# Fitting a nanobody to a bacterial superoxide dismutase

The surface this nanobody covered was a helical stretch of its target, together with neighbouring strands and loops. It offered a mix of hydrophobic, polar and charged side chains. The target was a bacterial superoxide dismutase, possibly just one domain of it.

Target sequence: MKIIAIEKEFKDVDWSNKSDILEQEARHVHGLYISEYLREIYFTEDNNAVLIMECKSLEHAKEILDELPLVKAKLIKFKIMQLNPYSGYKRIIKKDNIQEK

Starting nanobody, 121 residues: QVQLVETGGGLVQPGGSLRLSCAASGFISGKTYIGWARQVPGKGLEWVSYILGETDTKYQDSVKGRFTISRDNAKSTVYLQMNSLKPEDTAVYYCATANALELFFGGVGSWGQGTQVTVSS

Predicted structure:
Amino acid sequence: MKIIAIEKEFKDVDWSNKSDILEQEARHVHGLYISEYLREIYFTEDNNAVLIMECKSLEHAKEILDELPLVKAKLIKFKIMQLNPYSGYKRIIKKDNIQEK
Amino acid sequence: QVQLVETGGGLVQPGGSLRLSCAASGFISGKTYIGWARQVPGKGLEWVSYILGETDTKYQDSVKGRFTISRDNAKSTVYLQMNSLKPEDTAVYYCATANALELFFGGVGSWGQGTQVTVSS
């Protein structure tokens, strides 16, 4: 199952002096990439992460993300959604069949 | 977009000192590190020192005790004080930014044009 996870910061987080937990987060994210749960990672202009994940379910994705150091420390959370493949090619096939008459 | 301009490089004898300055302009998020990477001739780029906020500093082992990074928020400026300089410190020094994941992989986000530091008799 393909899932997008979008980082949301809690309001008014002071990131000064948080280099140790940020480093732990980077190590954990690298582990998710090696285990193939994390397929792609991007950052917005505000340095918020956008993750493309492959998991068994939304519940599985939430369990994985809940183990992230920044999530456990309640500094960030994720909005998660299932992604579905593009289906436009199926419509093209149906249109051709309809127009045969 | 962050713009980074380095100054303060030059020629110095072994044991001497230099102070590098980096003028930063543009938006830098609270999760963004800023600091100094160097390119030693014949080697790749390596991080020397970086800072998160004003007090959370890190140093490469080879420069600990000799180099000090600091930040002046009023002037949006990052400094690298380099003392007890050695010939092996000869490099082009770049001011650079990174997020934590970029640092983990040894990469950079944005970087400047660089300033040459040469330590030679």
């Amino acid at each position: 199952m393909k899932i997008i996870a979008i980082e949301k910061e809690f309001k008014d987080v002071d990131w000064s002096n948080k280099s140790d937990i940020l480093e732990q987060e980077a190590r954990h994210v690298h582990g998710l990439y090696i285990s193939e749960y994390l397929r792609e990672i991007y950052f917005t202009e505000d340095n918020n992460a956008v993750l493309i994940m492959e998991c068994k379910s939304l519940e599985h994705a939430k369990e994985i993300l809940d183990e992230l150091p920044l999530v456990k420390a309640k500094l960030i959370k994720f909005k998660i959604m299932q992604l579905n493949p593009y289906s436009g090619y199926k419509r093209i096939i149906k249109k051709d069949n309809i127009q045969e008459k | 977009q962050v713009q980074l301009v380095e100054t303060g490089g030059g020629l110095v004898q072994p044991g001497g000192s230099l102070r590098l300055s980096c003028a930063a302009s543009g938006f830098i998020s609270g999760k963004t590190y800023i600091g100094w990477a160097r390119q030693v001739p014949g080697k790749g780029l390596e991080w020397v020192s970086y800072i998160l906020g004003e007090t959370d500093t890190k140093y490469q082992d080879s420069v600990k005790g000799r180099f000090t990074i600091s930040r002046d928020n009023a002037k949006s400026t990052v400094y690298l004080q380099m003392n007890s300089l050695k010939p092996e410190d000869t490099a082009v020094y770049y001011c650079a930014t990174a997020n934590a994941l970029e640092l983990f992989f040894g990469g950079v986000g944005s970087w400047g044009q660089g300033t040459q530091v040469t330590v030679s008799s």

Residues are numbered sequentially along each chain, not by an antibody scheme. Every structure and binding outcome here was predicted by computer, and none was measured. A script chose each edit and applied it to the best design so far, called the parent sequence.

## 1. F27->Y

The binder's F27, in CDR1, only grazed the target's E45 and D46. Adding a hydroxyl left the predicted hold on the target about as it was. The tyrosine rested against target D46 but gained no hydrogen bond, which may explain the lack of benefit. The edit was not kept.

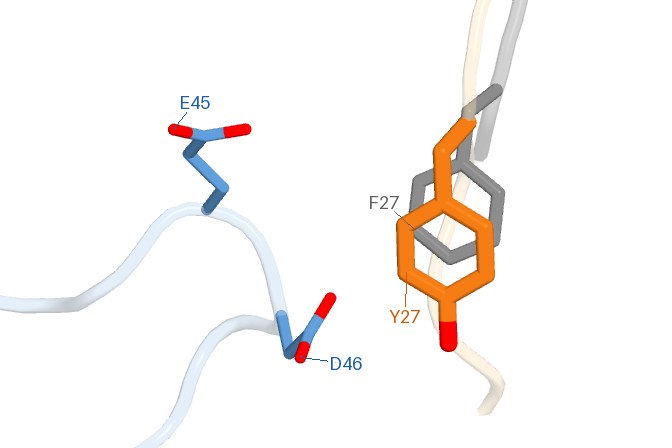
F27->Y near target E45 and D46, with the old side chain in gray, the new one in orange and target residues in blue. Throughout, dashed lines are the polar contacts of just the one model drawn; the text goes by what most predictions agree on, which may be fewer bonds.

## 2. L101->S

In CDR3, L101 nestled against the target's A26, V29, I41 and F43. Serine here was a large predicted setback, and the variant could not be placed reliably on the target. Those target residues form a hydrophobic patch spanning helix and strand, which a short, polar side chain probably could not cover.

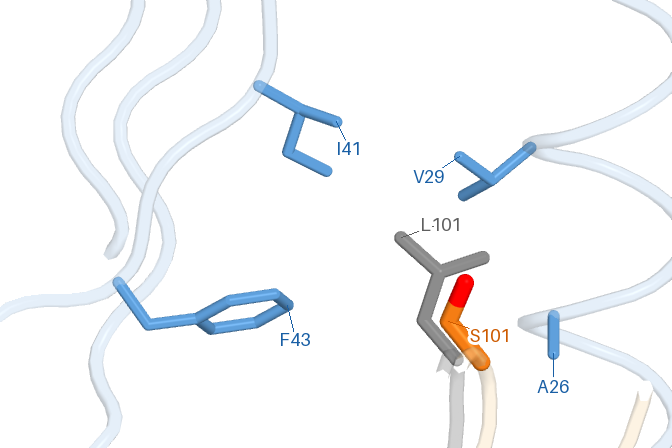
L101->S with target A26, V29, I41 and F43.

## 3. N99->D

N99, also in CDR3, lay against the target's F43. With aspartate, the modelled hold loosened sharply, and no dependable binding arrangement emerged. The two side chains are nearly the same shape, so the likely trouble was a negative charge beside an aromatic ring, or the loss of the amide's hydrogen bond donor.

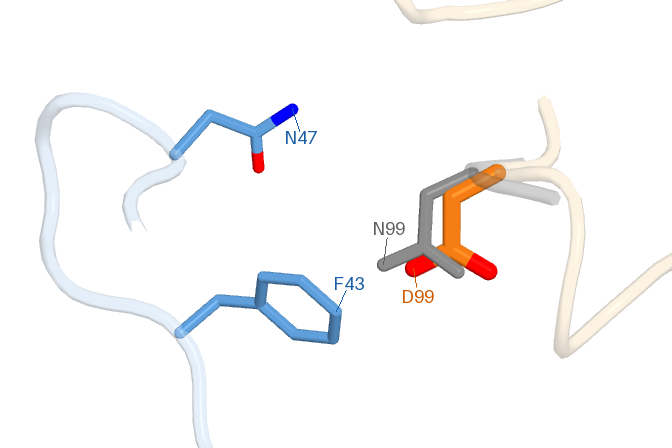
N99->D with target F43 and N47.

## 4. F104->N

The ring of F104 in CDR3 sat on the target's helix at A26, R27 and H30. The asparagine variant was predicted to bind far less strongly than the parent sequence. Its position on the target was uncertain, but a small amide presumably could not replace the ring's broad contact.

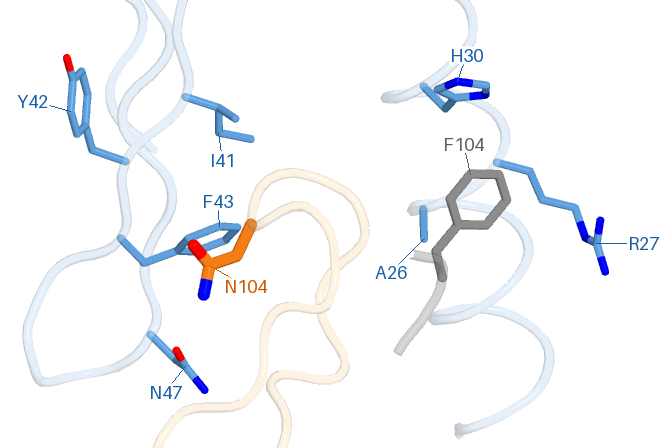
F104->N laid onto the earlier design's pose, with target A26, R27, H30, I41, Y42, F43 and N47.

## 5. V108->F

V108 in CDR3 made no consistent contact with the target. With phenylalanine, the binder was predicted to hold the target more firmly, and this variant became the parent sequence.

The new ring made no consistent contact either. Elsewhere, binder K31 gained contact with target L22 while losing its packing against N47 and its hydrogen bond to N48, and binder D56 lost touch with target N17. These shifts do not explain the gain, though an indirect effect on the loop's shape is possible.

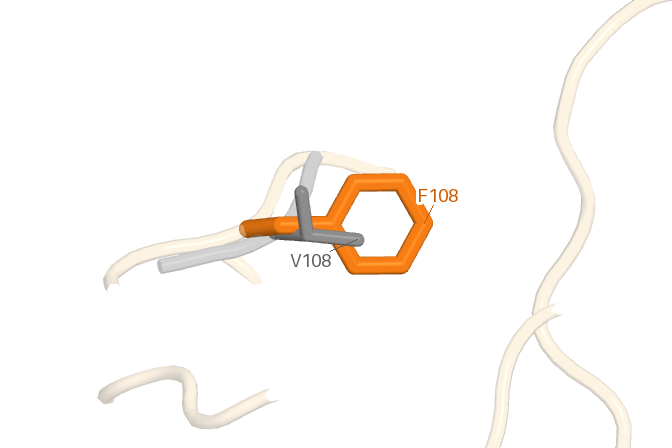
V108->F, with no target residue close enough to be drawn.

## 6. G30->E

The binder's G30 in CDR1 just brushed the target's W15. Introducing glutamate brought a steep decline in predicted binding and left the complex poorly defined. Glycine fits tight spaces and allows unusual backbone angles, either of which may have mattered. The new charge may also have been unwelcome, since neighbouring binder K31 paired with the target's acidic E7 and E9.

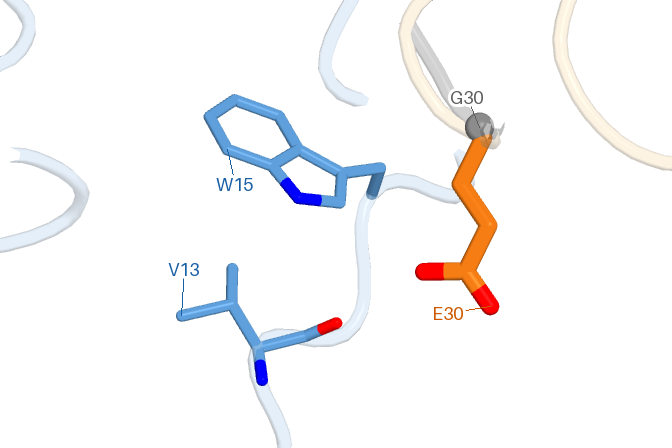
G30->E with target V13 and W15.

## 7. T32->P

T32 in CDR1 formed a hydrogen bond with the target's N47. Proline left the predicted hold much looser than that of the parent sequence, with no trustworthy placement. It has neither a hydroxyl nor a backbone NH, and it restricts the backbone, so it may have both removed the bond and distorted the loop.

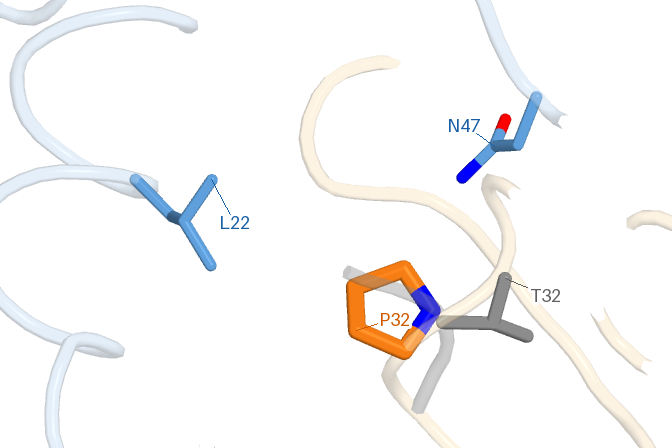
T32->P laid onto the earlier design's pose, with target L22 and N47.

## 8. D56->L

In CDR2, D56 hydrogen-bonded to both the side chain and the backbone of target S19. Leucine was a major setback in the prediction, and the binder found no convincing position. S19 lies at the start of a helix, where exposed backbone NH groups tend to welcome a carboxylate. Leucine is similar in size but offers no such pairing.

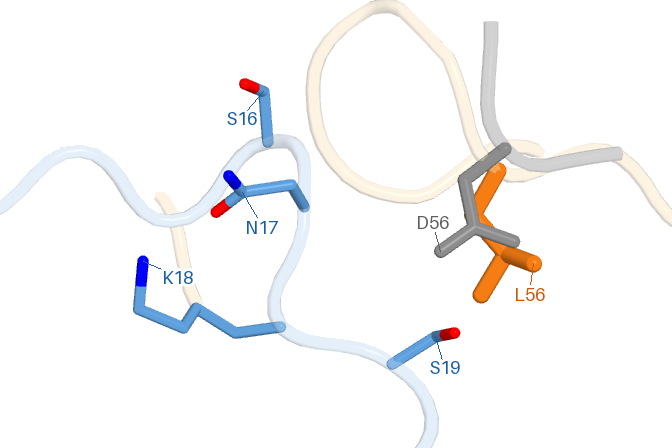
D56->L with target S16, N17, K18 and S19.

## 9. F104->S

The binder's F104 still covered target A26, R27 and H30. With serine, the computed hold weakened greatly, and the way the proteins met was unclear. As with asparagine, a small polar residue probably left too much of the helix uncovered.

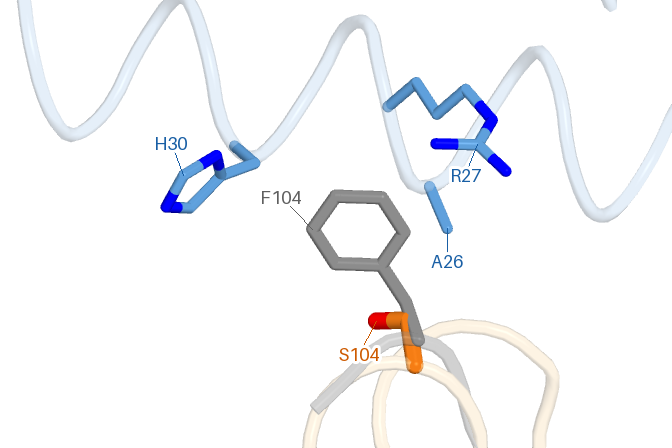
F104->S with target A26, R27 and H30.

## 10. F104->Y

This edit added a hydroxyl to the same ring over target A26, R27 and H30. The variant was predicted to bind more strongly than the parent sequence, and replaced it.

Tyrosine kept the ring's contacts and added a hydrogen bond to target H30. Binder K31 regained its bond to target N48 but left L22, and binder D56 touched target N17 again. Polarity seemed to help here when it came with an aromatic ring.

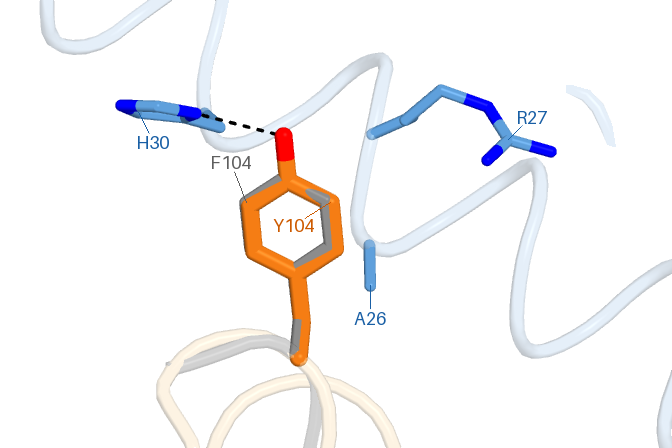
F104->Y with target A26, R27 and H30.

## 11. Y33->I

Y33 in CDR1 leaned on the target's S19 and L22. With isoleucine, the binder held the target far less firmly in the prediction, and its placement was unreliable. Isoleucine is hydrophobic, but its shorter, branched shape probably could not stand in for a flat ring.

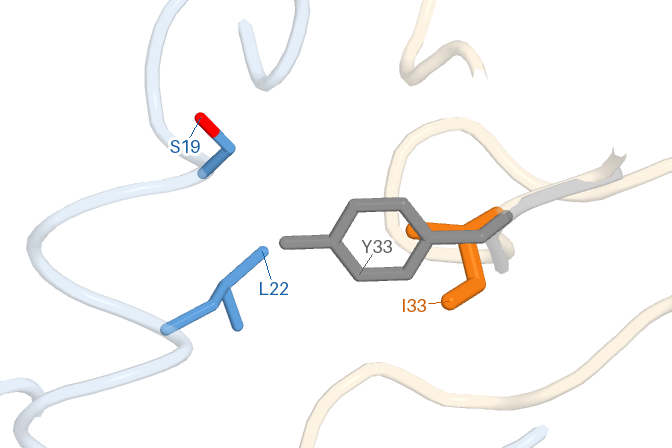
Y33->I with target S19 and L22.

## 12. A100->K

The methyl group of A100 in CDR3 touched the target's L22. Introducing lysine produced a severe drop in predicted binding, with no credible arrangement of the complex. A long, charged side chain likely had too little room against this hydrophobic spot, even with acidic target residues nearby.

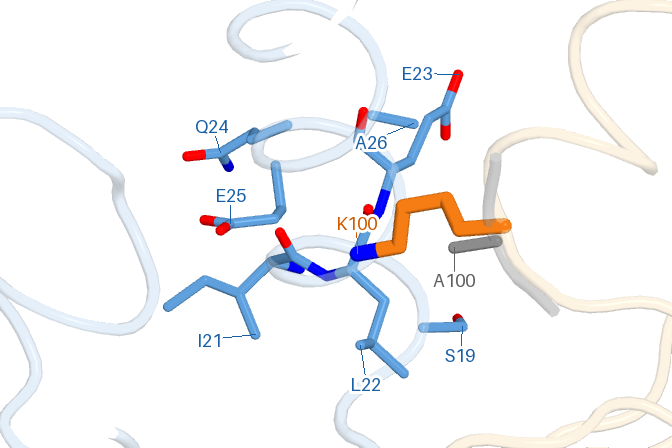
A100->K laid onto the earlier design's pose, with target S19, I21, L22, E23, Q24, E25 and A26.

## 13. Y104->P

The binder's Y104 lay across target A26, R27 and H30 and hydrogen-bonded to the histidine. Proline left the modelled hold far looser, and the docking was in doubt. Like asparagine and serine, it removed the aromatic surface, and it may also have bent CDR3.

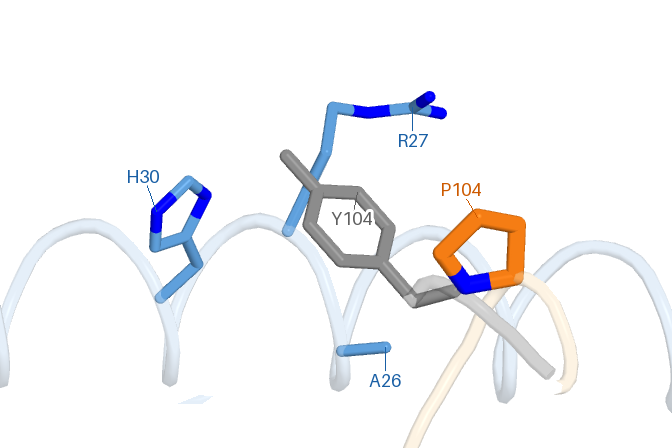
Y104->P laid onto the earlier design's pose, with target A26, R27 and H30.

## 14. Y33->N

The binder's Y33, resting on target S19 and L22, was next changed to a small amide. This was a large predicted setback. Asparagine kept no lasting contact with the target, and binder S29 went from hydrogen-bonding with target N47 to simply touching it. The shorter side chain apparently could not span the gap the ring had filled.

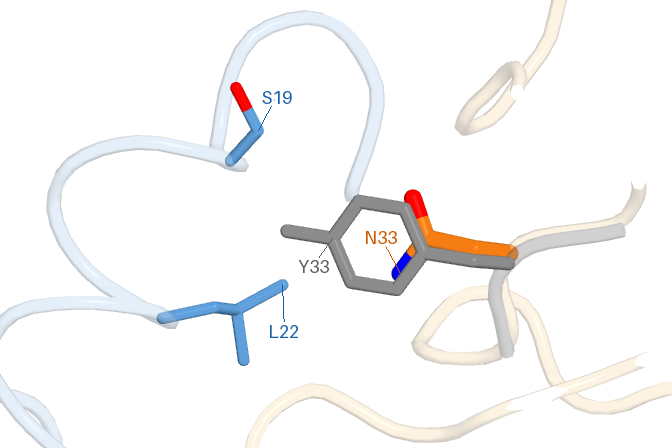
Y33->N with target S19 and L22.

## 15. Y33->F

Here the binder's ring beside target S19 and L22 lost only its hydroxyl. The predicted hold tightened, and the variant became the parent sequence.

Phenylalanine kept the same contacts, while binder K31 returned to target L22 and binder Y50 gained a hydrogen bond to target E23. The hydroxyl had no consistent bonding partner in the preceding parent sequence, so removing it may have let the surrounding residues settle more closely.

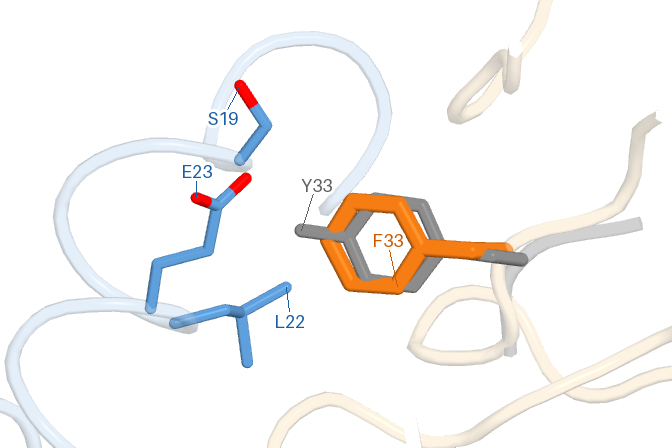
Y33->F with target S19, L22 and E23.

## 16. F33->W

The binder's F33, against target S19 and L22, was exchanged for a larger aromatic. The variant was predicted to bind less strongly than the parent sequence and was not kept.

Tryptophan still touched S19 and L22, but the bond from binder Y50 to target E23 disappeared. So did the packing of binder K31 against target E9 and of binder L52 against target K18. The extra bulk probably nudged these neighbours out of place.

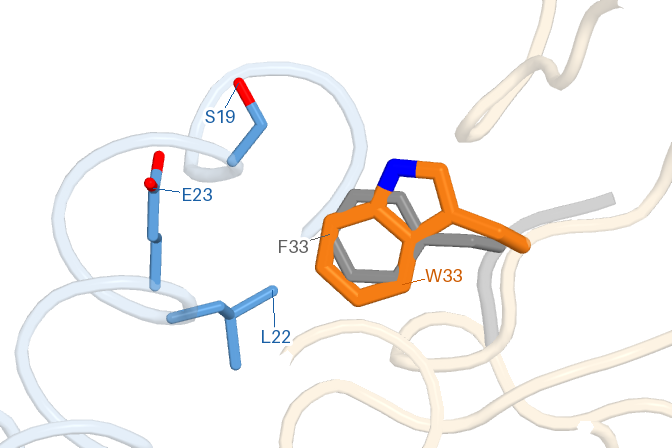
F33->W with target S19, L22 and E23.

## The final design

The best design came from variant 15 and carried Y33->F/F104->Y/V108->F. Its predicted binding was far better than that of the starting nanobody, although the modelled interface was only moderately confident.

Final sequence: QVQLVETGGGLVQPGGSLRLSCAASGFISGKTFIGWARQVPGKGLEWVSYILGETDTKYQDSVKGRFTISRDNAKSTVYLQMNSLKPEDTAVYYCATANALELYFGGFGSWGQGTQVTVSS

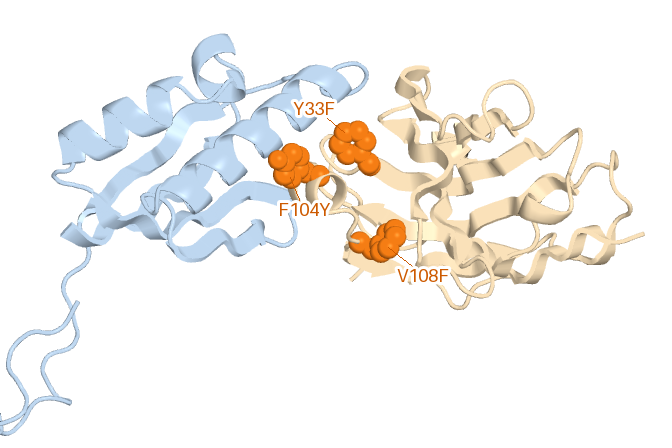
The whole final complex, with the target in pale blue, the binder in pale orange and the side chains that differ from the start as orange spheres.

## What this target wants from a binder

The predictions favored close, mostly hydrophobic coverage of the target's helix. In the binder, that meant leucine at 101 on the target's A26, V29, I41 and F43, and a small alanine at 100 against target L22. They also favored an aromatic ring at binder position 104, preferably tyrosine, which could bond to target H30. At binder position 33, phenylalanine suited target S19 and L22 best. Phenylalanine at 108 helped for reasons the contacts did not reveal.

Around this core, the predictions favored keeping the binder's D56 paired with target S19, T32 with target N47, a neutral N99 beside target F43, and glycine at 30. The modelled salt bridges from binder K31 to target E7 and E9, and from binder K58 to target D20, were also part of the interface, but neither lysine was varied.

The predictions argued against giving up the rings at binder positions 33 and 104, or enlarging 33 to tryptophan. They likewise disfavored new charges at 30, 99 or 100, proline at 32, a small polar residue at 101 and a hydrophobic one at 56.